Side chain replacements in a minibinder against putative enoyl-CoA hydratase 1

The target is putative enoyl-CoA hydratase 1 from Chryseobacterium.

Target sequence: MIIIHNFNEYKSFEGQIIGTSPWYLIDQNQINLFADATLDHQWIHTDKQRSEDEGPFGSTIAHGYLTLSLIPFLWKQIANVRNVKMEINYGIENFKFGQAVPVNSEVRLQATVRSVNDLKGTIKVIIEARLLIRNQVKPAYIGDVIFLYQFL

Starting binder sequence: SLQDKIEDLQEEAMEKLQKLVKKGKITEKELIKIFEKIMKEVVAKAIELAKKAGQKLIDVVVDFVKDDLNDILEDLLEEIKKQNQ

In silico complex, binder last:
Amino acid sequence: MIIIHNFNEYKSFEGQIIGTSPWYLIDQNQINLFADATLDHQWIHTDKQRSEDEGPFGSTIAHGYLTLSLIPFLWKQIANVRNVKMEINYGIENFKFGQAVPVNSEVRLQATVRSVNDLKGTIKVIIEARLLIRNQVKPAYIGDVIFLYQFL
Amino acid sequence: SLQDKIEDLQEEAMEKLQKLVKKGKITEKELIKIFEKIMKEVVAKAIELAKKAGQKLIDVVVDFVKDDLNDILEDLLEEIKKQNQ
């Protein structure tokens, strides 16, 4: 875990791979909770029997948006940004889903700092996020996430 | 990108190790010995790639590569145990 105390420290990591999160298990219970929360009950996510019998993956799969939604949690396992008055999940850019994530897969986030800019006291940070799947070569996704910060 | 080159390096190493286990003629001790050689080679290449790319946090790259390869070894050792039962 990297500790970042201020803008100048954050800026010093521009262009750097700064870490990876621990492995995180995505189970069917979490997938079902996400389906309920988002009203997305497509059978490939929630119907075990049909997914095994008819689906292209041999199991249910996590929603792509569930795997995306894990980024704030996984990111905090890589970087501890201190002295923060405000932190906002501002945006997503250049993002494409790739490899499907079967139920009971383990995933981890690899993070690279693309840019850190001070916009008149609001710090805009762009992180490249690669979500890796244990024992698979291809990532679940690659894309950029944007965090906004104000330091104390 | 450095990240893409590291992924390719890890993929190559994983495929080599998987082929050894798939043949079903390797012991755990033999796999660990070959793994140690592969680990040294992959880490050295990853450091070289990182330096060429301007990566300053070399330990972050080394730690990630080592963790990934150790996870692969752990899974392959479990597979050998199943083959011997």

All structures and binding changes described here are computed predictions, not laboratory measurements.

The first candidate changes binder Glu11 to Gly, Gly54 to Leu and Gln55 to Arg. Glu11, in helix 1, rests against target Val137. In a binder loop, Gly54 makes a backbone hydrogen bond to target Gln16, while Gln55 packs against target Gln16 and Ile17 and hydrogen bonds to the Ile17 backbone. Relative to the starting sequence, this is predicted to be a far poorer binder. No reliable pose emerges, and the blame cannot be divided among the replacements.

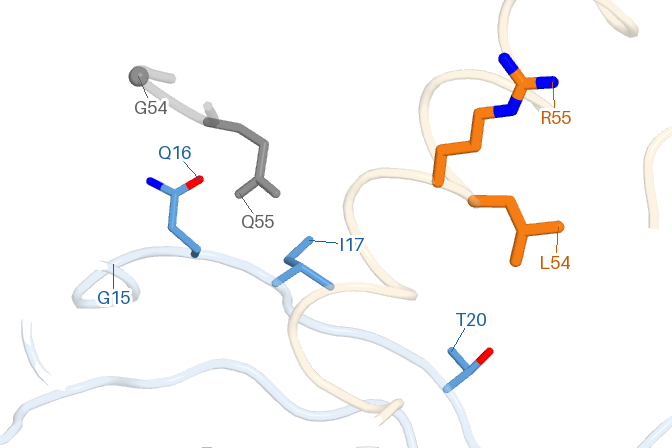
Gln55 to Arg and Gly54 to Leu overlaid on the earlier pose, with old side chains gray, new ones orange and target Gln16 and Ile17 blue. These views use one predicted model apiece and draw its polar contacts as dashes; some don't hold up in repeat predictions, and the text doesn't count them.

The next candidate changes only binder Gln55 to Tyr, at that same contact with target Gln16 and Ile17. Predicted binding decreases sharply. The binder again has no dependable placement, suggesting that a bulky ring cannot stand in for glutamine's amide against the target backbone.

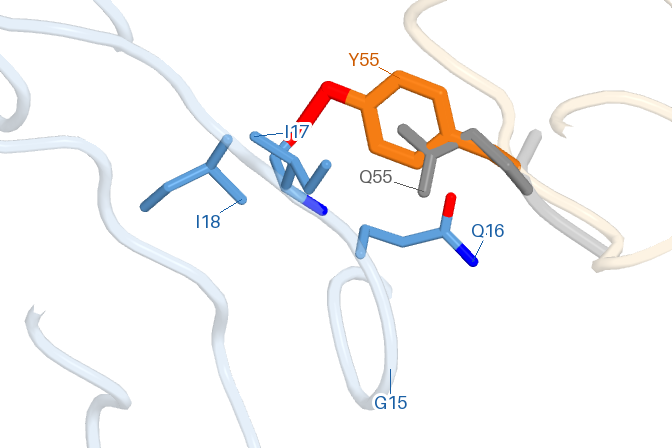
Gln55 to Tyr beside target Gln16, Ile17 and Ile18.

Binder Met14 to Glu alters a helix 1 residue lying against target Val137. With this replacement, the complex is expected to be about as stable as before. Glu14 makes no lasting contact, so the methionine's packing probably contributes little. The starting design remains the parent sequence.

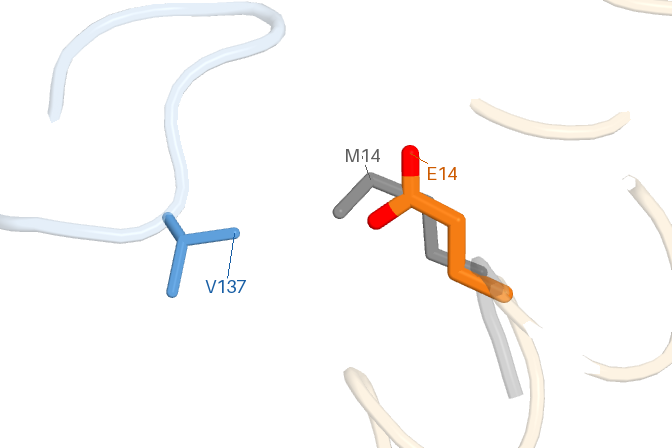
Met14 to Glu near target Val137.

Binder Val60 to Leu enlarges a helix 3 side chain that sits on target Ile17 and Ile18. The model reports impaired binding. Leu60 keeps only Ile18, while binder Leu57 loses its packing there and its backbone hydrogen bond to target Gln16. Binder Asp75 also loses its salt bridge to target Arg134. The two leucines may be competing for space.

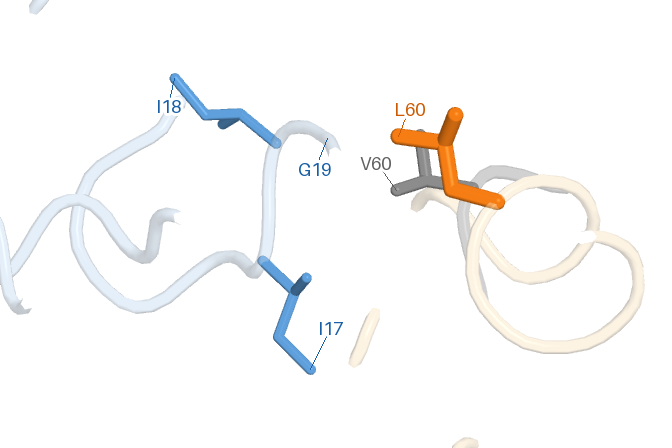
Val60 to Leu beside target Ile17, Ile18 and Gly19.

Further along binder helix 3, Asp68 to Thr comes with Glu74 to Lys. Asp68 has no consistent partner, and Glu74 forms a salt bridge with target Arg134. The pair is predicted to make a better binder, which becomes the parent sequence. Thr68 hydrogen bonds to target Arg108, and binder Phe64 now packs against that arginine too. These gains plausibly outweigh placing positive Lys74 near Arg134, though neither replacement is tested alone.

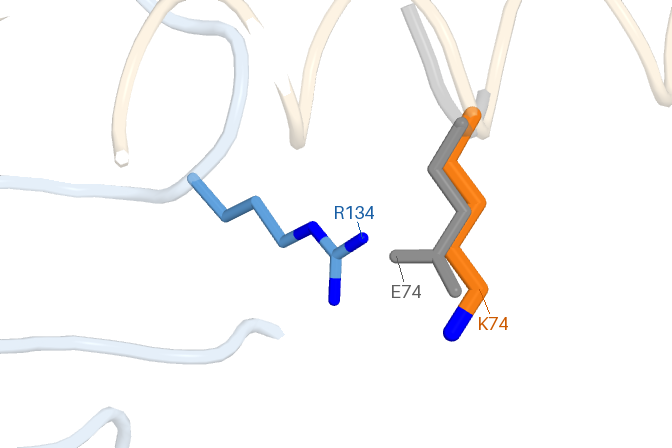
Glu74 to Lys near target Arg134.

Another candidate combines binder Leu57 to Met, Thr68 to Ala and Asp71 to Lys. Loop residue Leu57 packs against target Phe13 and Ile18 and makes a backbone hydrogen bond to Gln16. Thr68 bonds to target Arg108, while Asp71 hydrogen bonds to target Trp23 and pairs with Arg134. Computed binding falls steeply, with no trustworthy pose. Removing a hydroxyl and adding another positive charge near Arg134 could both contribute.

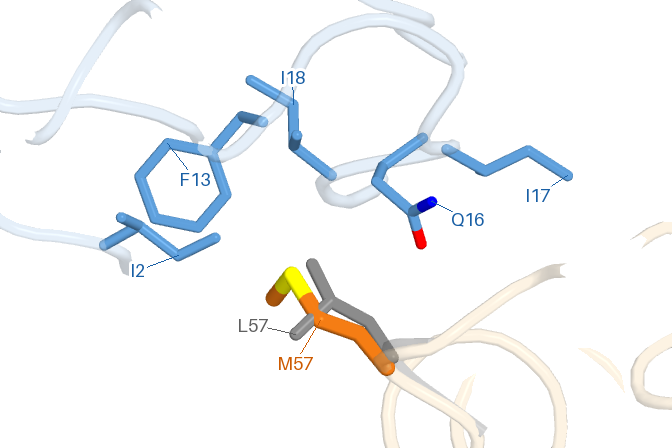
Leu57 to Met among target Phe13, Gln16 and Ile18.

Binder Leu57 to Tyr puts an aromatic ring at that contact with target Phe13, Gln16 and Ile18. Given this change, the modelled complex is less stable. Tyr57 lies against Phe13 and Gln16 but lacks the Ile18 packing and the backbone hydrogen bond, perhaps because the ring cannot settle where leucine does.

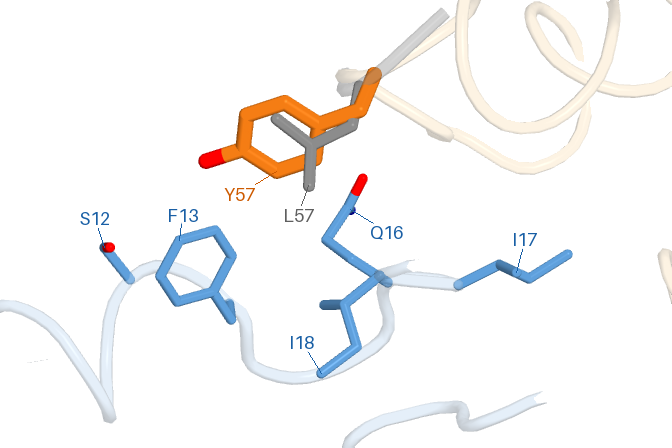
Leu57 to Tyr among target Phe13, Gln16 and Ile18.

Next come binder Gln55 to Glu, Asp67 to Asn and Ile72 to Ala. Gln55 bonds to the target Ile17 backbone, while Asp67 and Ile72, in helix 3, only graze target Arg108 and Asn135, respectively. The prediction is severely impaired binding, and the pose is uncertain. Glutamate has glutamine's shape but lacks its side-chain hydrogen bond donor, a plausible cause that this combination does not isolate.

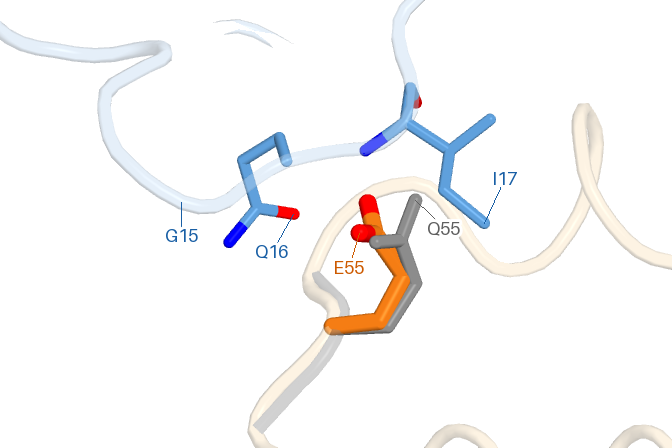
Gln55 to Glu overlaid on the earlier pose, beside target Gly15, Gln16 and Ile17.

Binder Val61 to Leu is paired with Asp75 to Trp, both in helix 3. Val61 brushes target Ile17, and Asp75 makes a salt bridge to target Arg134 and a hydrogen bond to Asn135. Compared with the parent sequence, this is a poorer predicted binder. Leu61 stays marginal, and Trp75 simply leans on Asn135. Losing aspartate's polar contacts may be the cost, even though binder Glu11 gains a salt bridge to target Lys138 and binder Lys74 no longer sits close to Arg134.

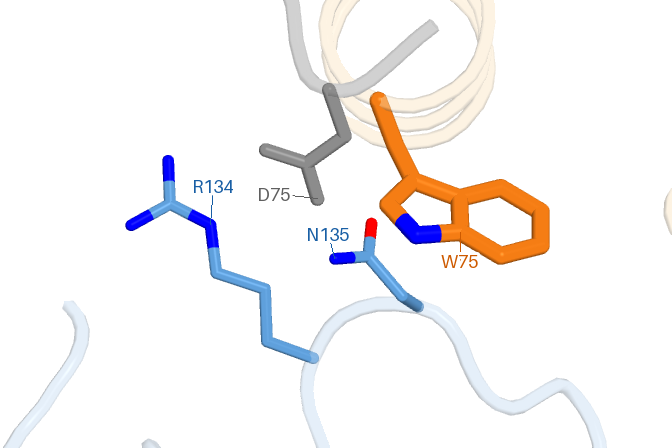
Asp75 to Trp beside target Arg134 and Asn135.

Binder Leu57 to Ile moves the branch point of the residue touching target Phe13, Gln16 and Ile18. Predicted binding shows a large decrease. Only the Phe13 packing survives, so in this parent sequence shape seems to matter beyond hydrophobicity alone.

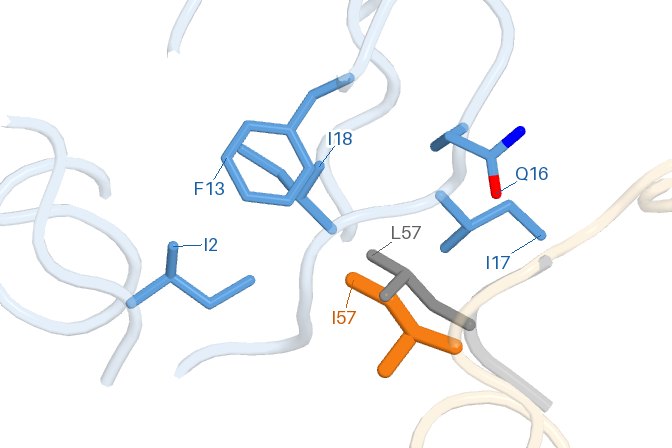
Leu57 to Ile among target Phe13, Gln16 and Ile18.

Binder Gln3 to Pro changes a helix 1 residue that packs against target Ile17 and Arg130 and hydrogen bonds to target Thr112 and Glu128. With proline, the complex is expected to be more stable, and the replacement is kept. Pro3 retains the packing without the hydrogen bonds. Elsewhere, binder Asp75 packs against target Asn135, and binder Lys74 is no longer near target Arg134. Proline often suits a helix's first turn and may steady this one.

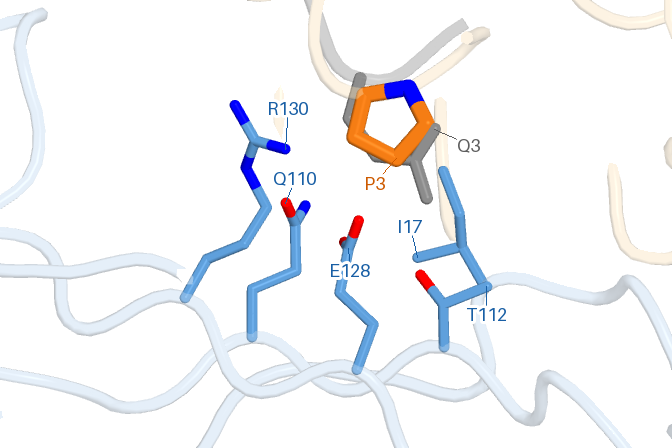
Gln3 to Pro among target Ile17, Thr112, Glu128 and Arg130.

Binder Phe64 to Leu shrinks a helix 3 residue spanning target Thr20, Arg108, Gln110 and Leu132. The model returns improved binding, so this joins the parent sequence. Leu64 touches only Gln110, and binder Asp71 loses its hydrogen bond to target Trp23. These contacts do not explain the gain.

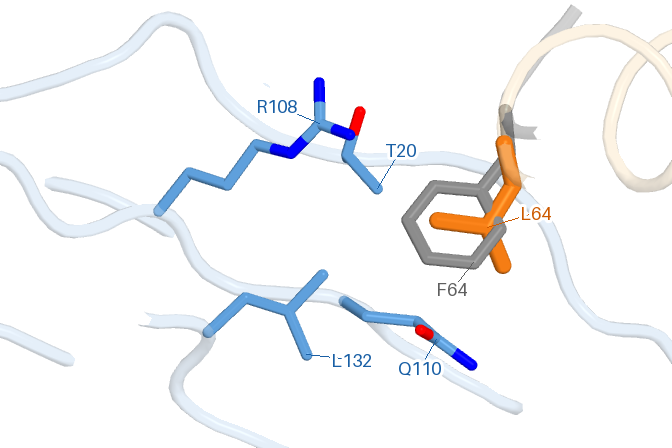
Phe64 to Leu among target Thr20, Arg108, Gln110 and Leu132.

The following candidate brings together binder Leu57 to Asn, Val60 to Leu and Asp75 to Thr. Leu57 contacts target Phe13, Gln16 and Ile18, Val60 sits on target Ile17 and Ile18, and Asp75 packs and hydrogen bonds with target Asn135. Together they make a better predicted binder, and all are carried forward. Leu60 covers target Ile17, Ile18 and Gly19, while Asn57 and Thr75 hardly reach the target. Binder Lys56 gains a hydrogen bond to the target Ser12 backbone and binder Leu64 meets target Thr20, although binder Gln55 stops packing against target Gln16 and binder Asp4 nears the like-charged target Glu128. Since Leu60 alone was unfavorable earlier, Asn57 may be making room for it.

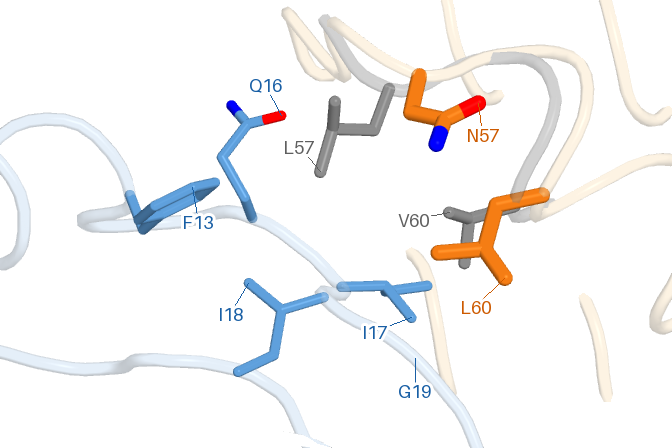
Val60 to Leu and Leu57 to Asn beside target Phe13, Gln16, Ile17, Ile18 and Gly19.

Binder Glu11 to Asp is tried with Leu64 to Arg. Glu11 skims target Val137 and Lys138, and Leu64 rests on target Thr20. Computed binding decreases. Asp11 forms a salt bridge with Lys138, and Arg64 packs and hydrogen bonds with Thr20, but repulsion between Arg64 and nearby target Arg108 may outweigh both.

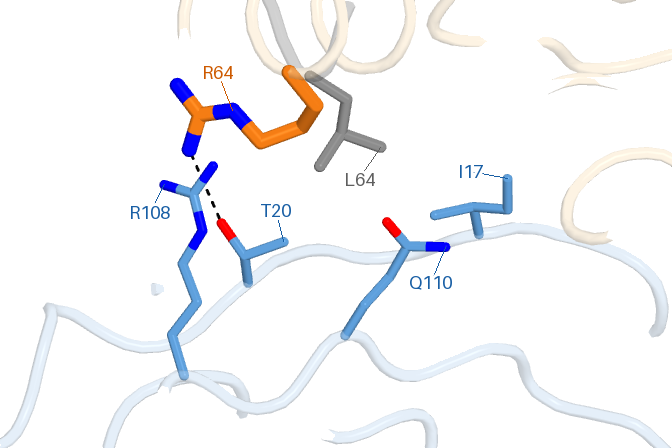
Leu64 to Arg near target Thr20, Arg108 and Gln110.

Binder Gly54 to His adds a side chain where the loop makes a backbone hydrogen bond to target Gln16. The complex is predicted to be about as stable as before, and the parent sequence stays. His54 keeps the bond, presumably because it needs no particular side chain.

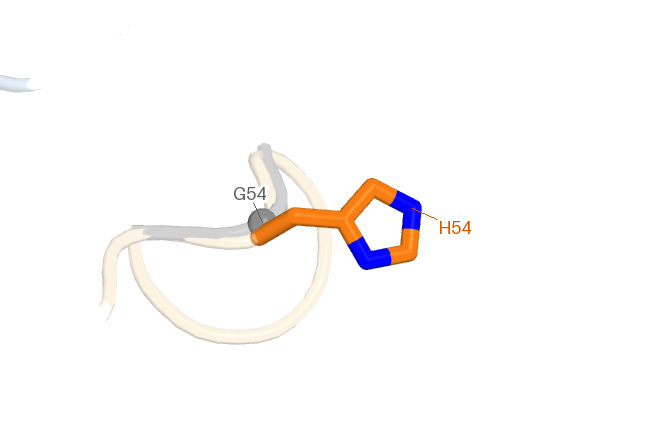
Gly54 to His, with no target residue close enough to draw.

Binder Gln55 to Ala is combined with Ile72 to Leu. Gln55 packs against target Ile17 and bonds to its backbone, while Ile72 lightly touches target Asn135 and Val137. The model indicates greatly impaired binding. Ala55 merely grazes target Gln16, and Leu72 gains a backbone hydrogen bond to Asn135. In binder helix 1, Glu11 takes over from Gln10 against Val137, and Met14 reaches Asn135. Losing the glutamine is the likeliest cause, in line with the other candidates that replace it.

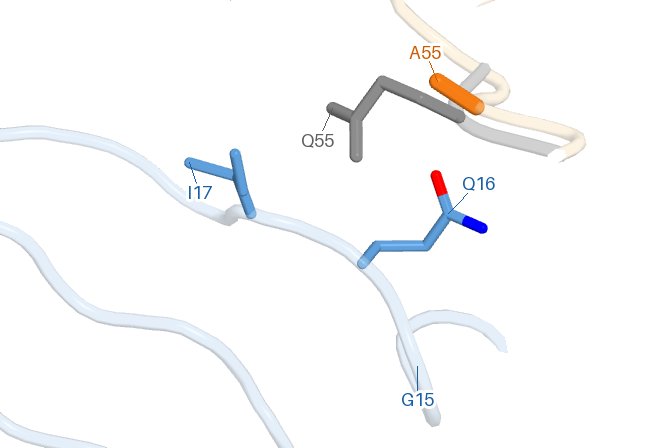
Gln55 to Ala beside target Gly15, Gln16 and Ile17.

The best design overall carries Gln3 to Pro, Leu57 to Asn, Val60 to Leu, Phe64 to Leu, Asp68 to Thr, Glu74 to Lys and Asp75 to Thr. It is predicted to bind far better than the start, with a confidently modelled interface.

Final binder sequence: SLPDKIEDLQEEAMEKLQKLVKKGKITEKELIKIFEKIMKEVVAKAIELAKKAGQKNIDLVVDLVKDTLNDILKTLLEEIKKQNQ

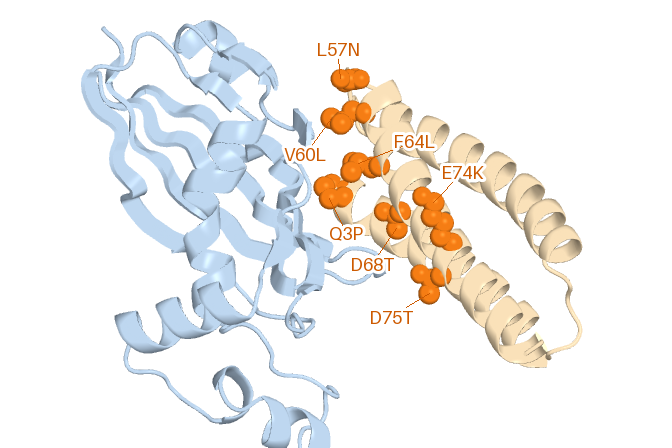
The whole final complex, with the target pale blue, the binder pale orange and side chains that differ from the start as orange spheres.

Against this target, the predictions favor a binder that surrounds the stretch from Gln16 to Thr20. In the binder loop, that means Gln55 bonding to the target Ile17 backbone, flanked by backbone hydrogen bonds from positions 54 and 56 to target Gln16. Moderately sized nonpolar binder residues supply the packing: Leu2 and Pro3 on target Ile17, Leu60 across Ile17 to Gly19, and Leu64 on Thr20. Around this center, binder acids meet target arginines, with Asp4 and Glu7 at Arg130, Asp67 at Arg108 and Asp71 at Arg134.

The predictions argue against replacing binder Gln55, putting Tyr or Ile at 57, or installing Leu60 while Leu57 remains. Less certainly, because they come with other replacements, positive charges at binder positions 64 and 71 and Trp at 75 also look worth avoiding.